# Mutations in a minibinder against a Bacillus ArsR-type protein

The target was an HTH arsR-type domain-containing protein from Bacillus.

Target sequence: MSCDFNMDSSDYKGSAKILELLGSPSRLLIVRELIVSGTLTVSQLSTATHISEPMILQHLRKLTIGNIVISERKGTRLYCRVVDKKVIEITDLLGLTY

Starting minibinder sequence: MSRLERRFERIFEEAERMSYEELVAALLHALHEEGKITDEELNSNEIYRRMRRAIEDLPLEEAIRVLREEVRKYL

Backbone model:
């Protein structure tokens, strides 16, 4: 479905993808931790969320492909932060950043 | 060469573009998808941290060699 009041179908596709990615309790929790803390390593995320590091890395890959998070390799470690301002606003609206 | 061995080789071919965290996680997901480790093992940090620690101070070529030996146990 498309809406033609100054938007094309790619705007809806991108927005729907964001909602799809946020539709995981684990990914919501990861995003919330990154918003509150800023940049975190995989180990820090695992500790904060109680999600194993392999599962954190799988979720981060999906979030990175969706342009919600960027991940930066520094040496042997991965550092992550949220970059999509809409996701920050959505997470706040859902009451998750308090 | 088994399906799992081919998956490992594809992962190792991309290893220079990965953090060691990503490399170990990719191997564990491959093991899990092929039924070699359980959901519980994937959802814990036990195997992951053992492999990560084994390669932490190694250059990439040695890290790949160590990881190849670690995953051979599951073949």

All structures and binding outcomes here were predicted by computer, and none was measured in an experiment.

## Candidate 1: H29I

In the starting design, the first incumbent, H29 on binder helix 2 hydrogen-bonded to the backbone of target P54 and rested against target Q58. It was changed to isoleucine.

The candidate ranked lower and was dropped. It could not be placed reliably on the target, so its contacts were unknown. Isoleucine's side chain cannot form hydrogen bonds, and this design may have depended on the one histidine supplied.

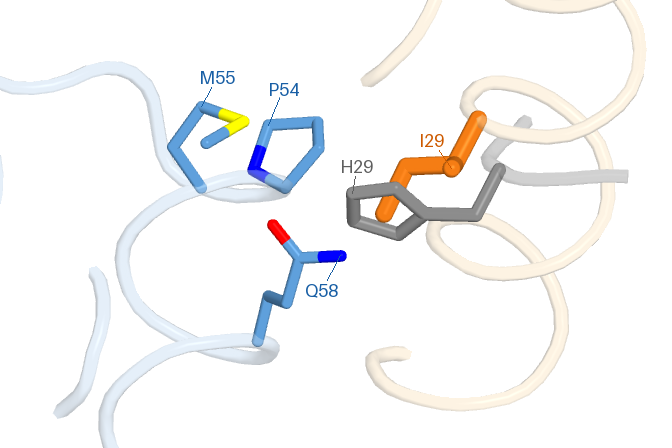
H29I near target P54, M55 and Q58, with the old side chain in gray, the new one in orange and target residues in blue. Each close-up shows one of several predicted models, with close polar atoms joined by dashes; a bond that most other predictions lack is treated as absent in the text.

## Candidate 2: N43Q and R52F

Binder N43, on helix 3, only grazed target S52 and M55. Binder R52, on helix 4, hydrogen-bonded to target T76 but lay near the similarly charged target R77. They became glutamine and phenylalanine, respectively.

The pair was predicted to be tolerated, without a gain, so the incumbent stayed. Q43 made a backbone hydrogen bond to target S52 and leaned on M55, while F52 lay against target T76 and R77. Binder E21 gained a backbone bond with T76 and a salt bridge with R77. Either both mutations were neutral or their effects cancelled.

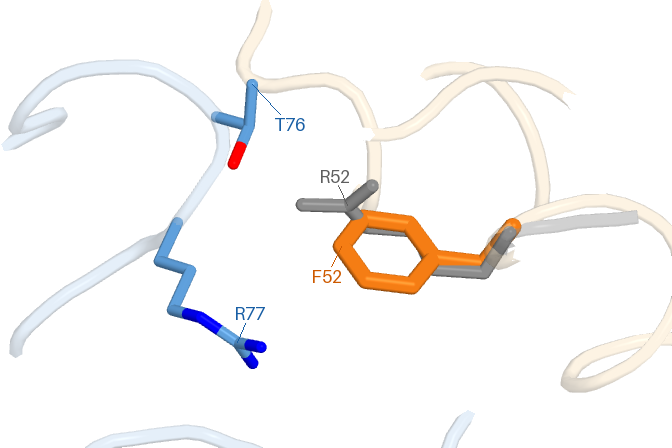
R52F beside target T76 and R77.

## Candidate 3: N43Q

Here N43Q came alone, lengthening the binder side chain that skimmed target S52 and M55 by one methylene.

The modelled interaction got weaker, and N43 was retained. Q43 made a backbone hydrogen bond to target S52, but binder N45 no longer packed against target E53. The longer amide may have disturbed the adjacent loop.

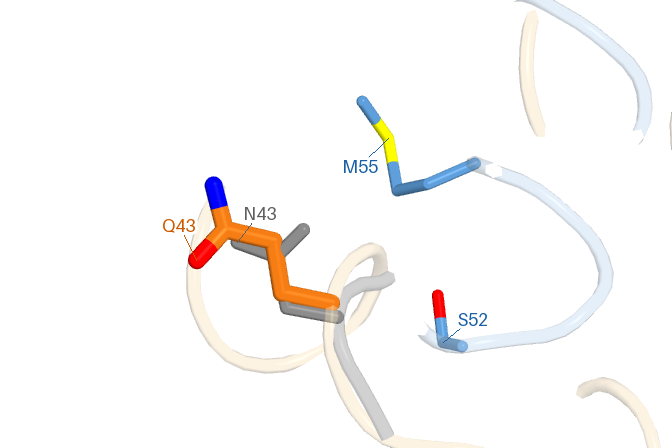
N43Q beside target S52 and M55.

## Candidate 4: H29Y and R52Y

Tyrosine replaced both binder H29, which touched target P54 and Q58, and binder R52, which bonded to target T76.

This candidate ranked far lower and was discarded. No dependable bound arrangement emerged. A larger ring at position 29 might have crowded the target, but neither mutation could be blamed separately.

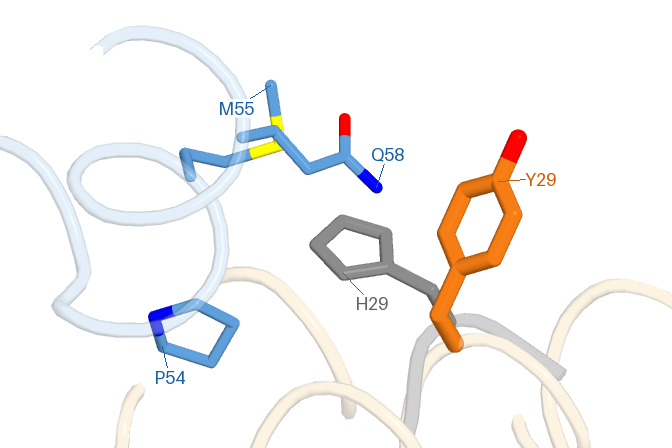
H29Y near target P54, M55 and Q58.

## Candidate 5: Y48K

Y48, on binder helix 4, hydrogen-bonded to target E53 and packed against target E53, P54 and L57. It was mutated to lysine.

The change was predicted to be severely damaging, and tyrosine stayed. The binder's position on the target became uncertain. Although lysine could in principle pair with E53, a flexible charged chain probably could not replace a broad ring over proline and leucine.

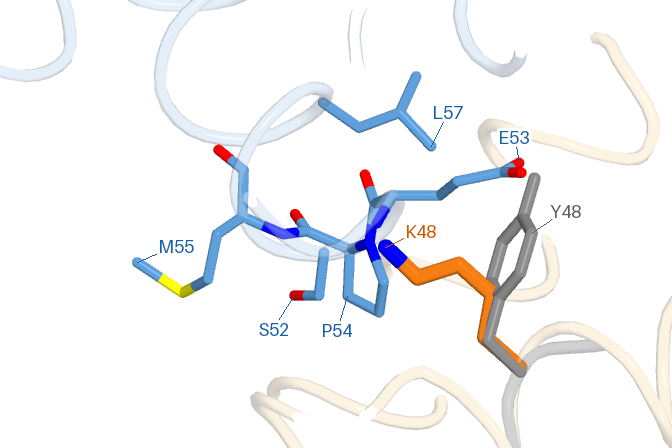
Y48K laid onto the incumbent's pose, near target E53, P54 and L57.

## Candidate 6: R52Q

Glutamine removed the positive charge of binder R52, which bonded to target T76 close to target R77.

The ranking was essentially unchanged, and the incumbent remained. Q52 only brushed R77, and binder Y20 lost its backbone bond with T76. Any relief from charge repulsion may have been offset by the lost hydrogen bonds.

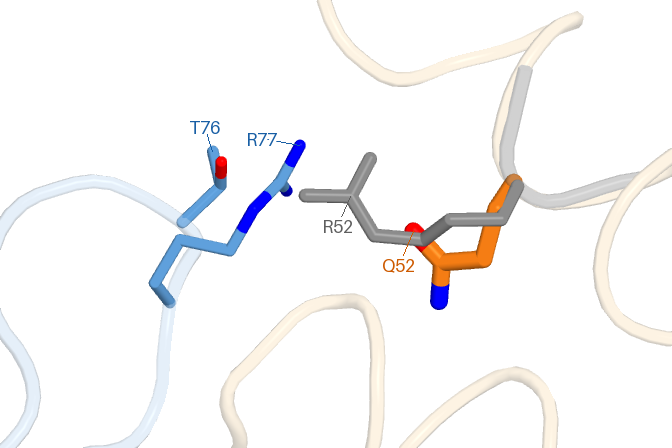
R52Q near target T76 and R77.

## Candidate 7: E21F

E21, on binder helix 2, sat against target V42, L57 and R77 and hydrogen-bonded to the backbone of target L78, with the acidic target E53 nearby. Phenylalanine took its place.

The mutation was expected to hurt badly and was rejected. The modelling gave no trustworthy complex. Despite its hydrophobic neighbours, this site probably needed a hydrogen-bond acceptor, lacked room for a ring, or both.

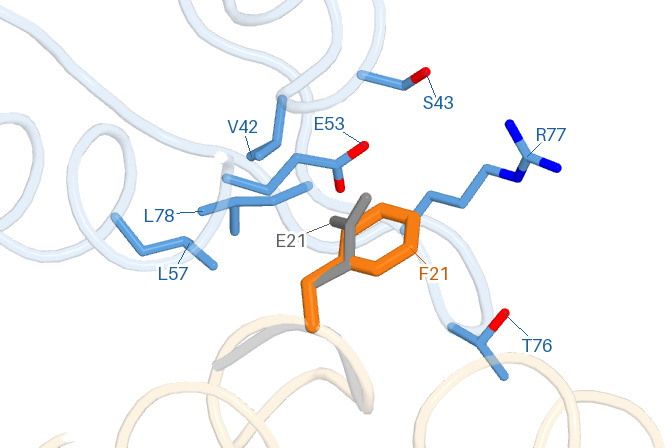
E21F laid onto the incumbent's pose, among target V42, E53, L57, R77 and L78.

## Candidate 8: R52F

Binder R52, the hydrogen-bond partner of target T76 and neighbour of target R77, became phenylalanine with no accompanying mutation.

This design ranked higher and became the incumbent. F52 packed against T76. Since glutamine had removed the charge without benefit, the gain plausibly came from combining charge removal with nonpolar contact. In hindsight, N43Q had probably masked this advantage in candidate 2.

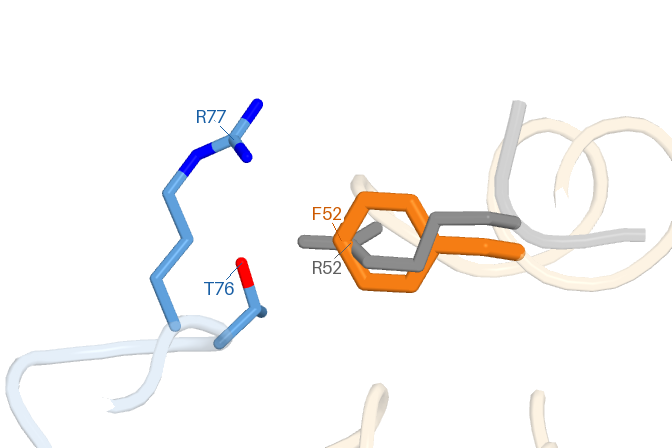
R52F next to target T76 and R77.

## Candidate 9: N43Q and R49A

On the R52F incumbent, binder N43, at the edge of target S52 and M55, became glutamine. R49 on binder helix 4, which formed a salt bridge with target E53, became alanine.

The modelled interaction got much weaker, and neither mutation was kept. Q43 remained marginal and A49 made no lasting target contact, although binder S19 gained contact with target R77. Losing the salt bridge was a likely cost, but N43Q had been unfavorable alone and R49A was not isolated.

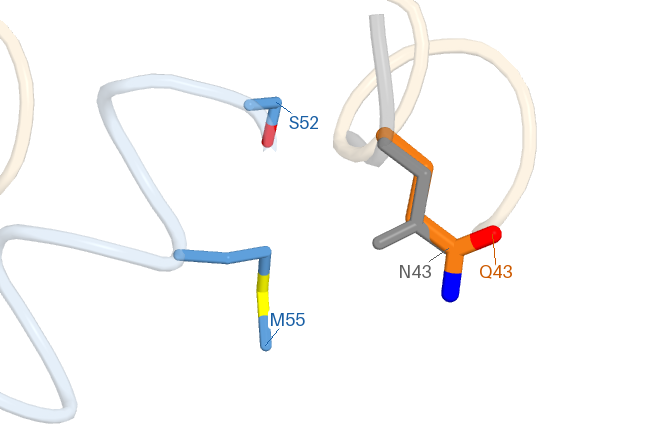
N43Q near target S52 and M55.

## Candidate 10: E16D

E16, on binder helix 1, hydrogen-bonded through its backbone to target R73. It was shortened to aspartate.

The mutation was expected neither to help nor to hurt, and was not carried forward. D16 made the same bond, which presumably depended little on side-chain length.

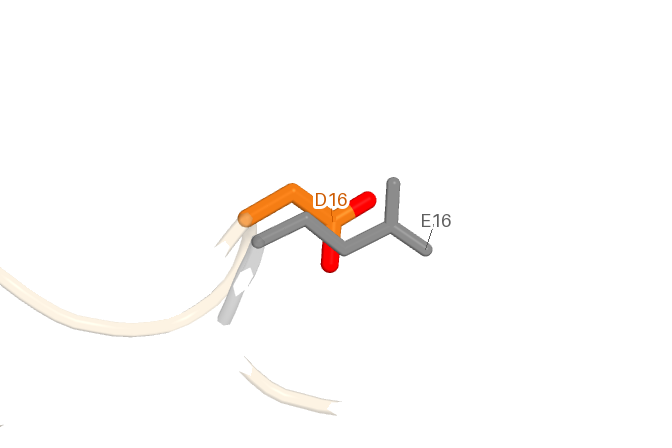
E16D, with no target residue close enough to be drawn.

## Candidate 11: F8L

F8, also on binder helix 1, had no persistent contact with the target. It was replaced by the smaller leucine.

The change was predicted to be advantageous and joined R52F in the incumbent. L8 made no stable target contact either, so the contacts did not explain the gain. An effect on the binder's own packing was one possibility.

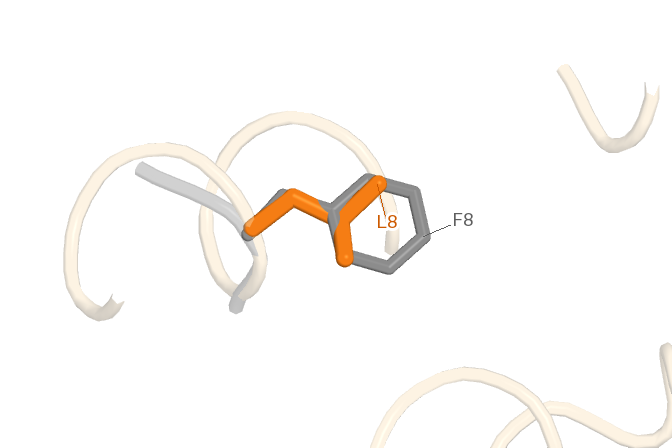
F8L, with no target residue near enough to appear.

## Candidate 12: N43Q

With F8L and R52F in place, binder N43 still lightly touched target S52 and M55. It was again changed to glutamine.

The candidate ranked lower and was set aside. Q43 engaged the target no more closely, while binder E16 and M18 lost their backbone bonds to target R73. This suggested a shift in how the binder sat, though the cause was unclear.

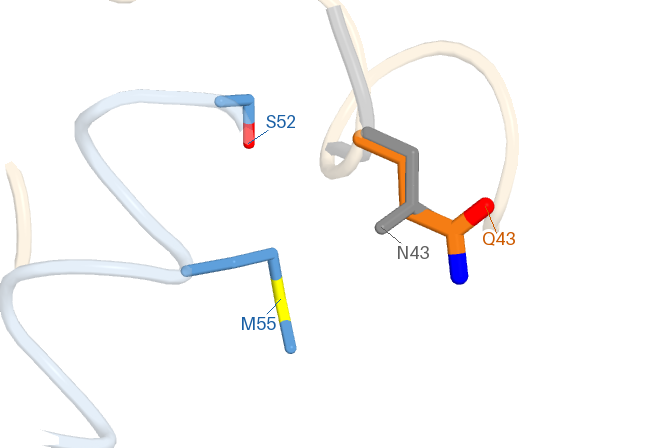
N43Q alongside target S52 and M55.

## Candidate 13: H29I and N45R

Binder H29, now hydrogen-bonded to both target P54 and Q58, became isoleucine. Binder loop residue N45, which bonded to target S46 and the E53 backbone and packed against target S52 and E53, became arginine.

The modelled interaction got stronger, and both mutations entered the incumbent. I29 rested on P54 and Q58. R45 hydrogen-bonded to target S46 and T47, lay along S46 and S52, and formed a salt bridge with E53. Binder E21 gained bonds to target S43 and was no longer close to E53, while binder E16 and M18 lost their bonds to target R73.

Arginine's reach and charge plausibly suited this polar, acidic patch, and H29I alone had ranked lower. However, that was in a different background, and N45R was never tested alone, so the credit belonged to the pair.

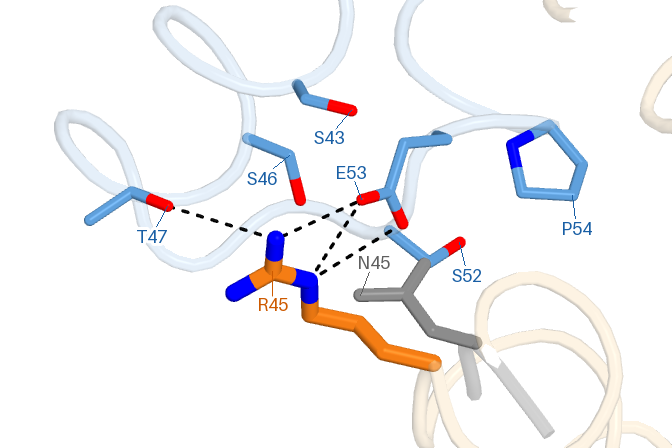
N45R among target S46, T47, S52 and E53.

## Candidate 14: F52R

Binder F52, which in this incumbent lay against target R77, was returned to arginine.

The reversal was predicted to be highly damaging, so phenylalanine stayed. R52 regained a hydrogen bond to target T76 but again put positive charge beside R77. Binder E21 lost its backbone bond with T76 and its salt bridge with R77. Repulsion and the disruption around E21 apparently outweighed the recovered bond.

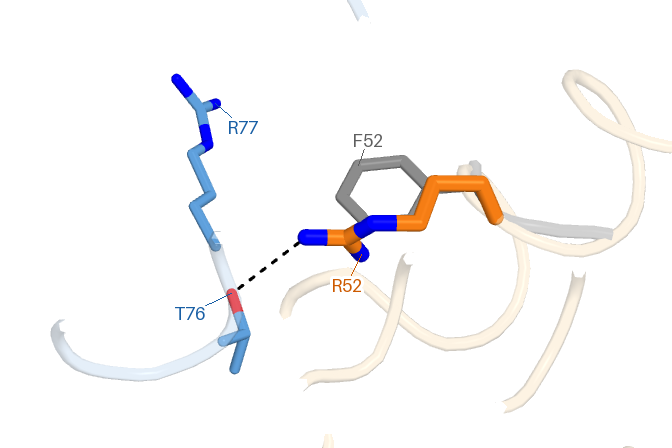
F52R beside target T76 and R77.

## Candidate 15: Y20L and Y48Q

Y20, on binder helix 2, leaned on target T76 and shared a backbone hydrogen bond with it, while binder Y48 covered target E53 and P54. They became leucine and glutamine, respectively.

The candidate ranked far below the incumbent and was not kept. No reliable placement on the target was found. As with Y48K, losing the ring at position 48 may have been responsible, but Y20L could also have contributed.

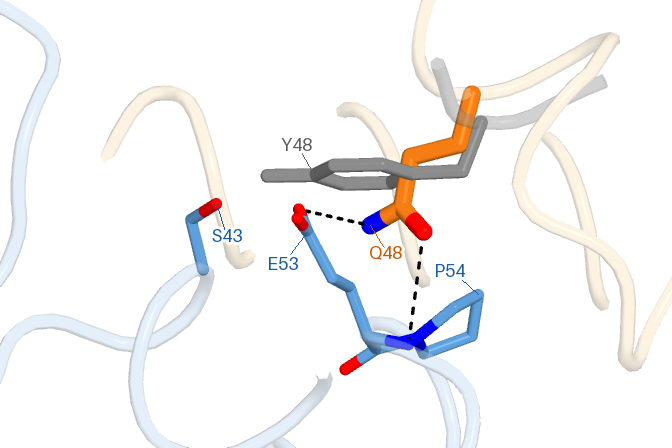
Y48Q near target S43, E53 and P54.

## Candidate 16: K73R

K73, on binder helix 5, made no sustained contact with the target. It became arginine, preserving the charge.

The modelled interaction stayed about as strong, and the incumbent was unchanged. The new arginine also found no steady partner on the target, consistent with a conservative change outside the interface.

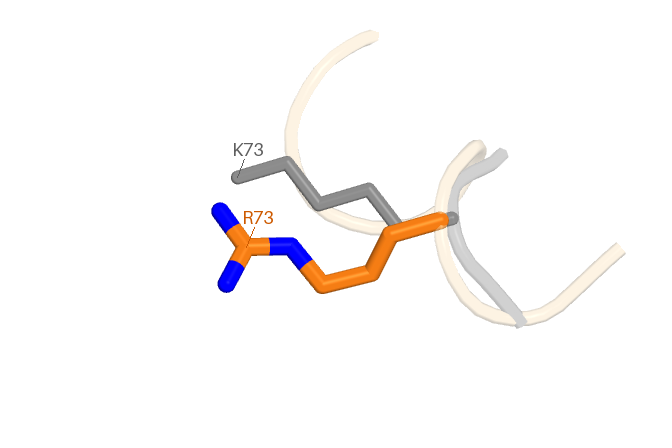
Binder K73R, with no target residue within drawing range.

## The best design

Candidate 13, carrying F8L, H29I, N45R and R52F, was the best overall. It ranked far higher than the starting design, and its interface was predicted with confidence.

Final sequence: MSRLERRLERIFEEAERMSYEELVAALLIALHEEGKITDEELNSREIYRRMFRAIEDLPLEEAIRVLREEVRKYL

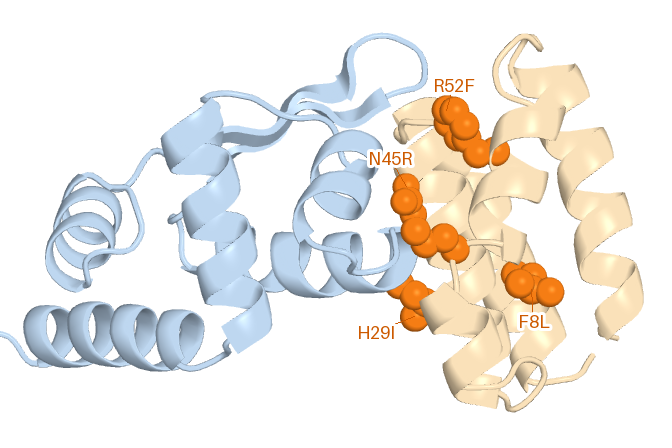
The whole final complex, with the target in pale blue, the binder in pale orange and the side chains that differ from the start as orange spheres.

## What the predictions favored for this target

Around target E53 and P54, the predictions favored positive charge next to nonpolar cover. Binder R45 paired with E53 and reached target S46 and T47, while binder A25, L28, I29, L42 and Y48 gathered around P54. An aromatic ring appeared important at binder position 48, since both candidates lacking it ranked far lower. Isoleucine at 29 was supported only in the later background, together with R45.

Along target T76 to L78, they favored backbone hydrogen bonds from binder Y20 and E21, acidic partners for target R77 at binder positions 21 and 56, and a nonpolar ring, phenylalanine, at 52. Away from the interface, leucine was preferred at binder position 8 for unexplained reasons.

The binder changes to avoid were a bulky ring in place of E21, arginine at 52, lysine at 48 and glutamine at 43. H29Y, R52Y, Y20L, Y48Q and R49A also warranted caution, although each was tested only as part of a pair that ranked far lower.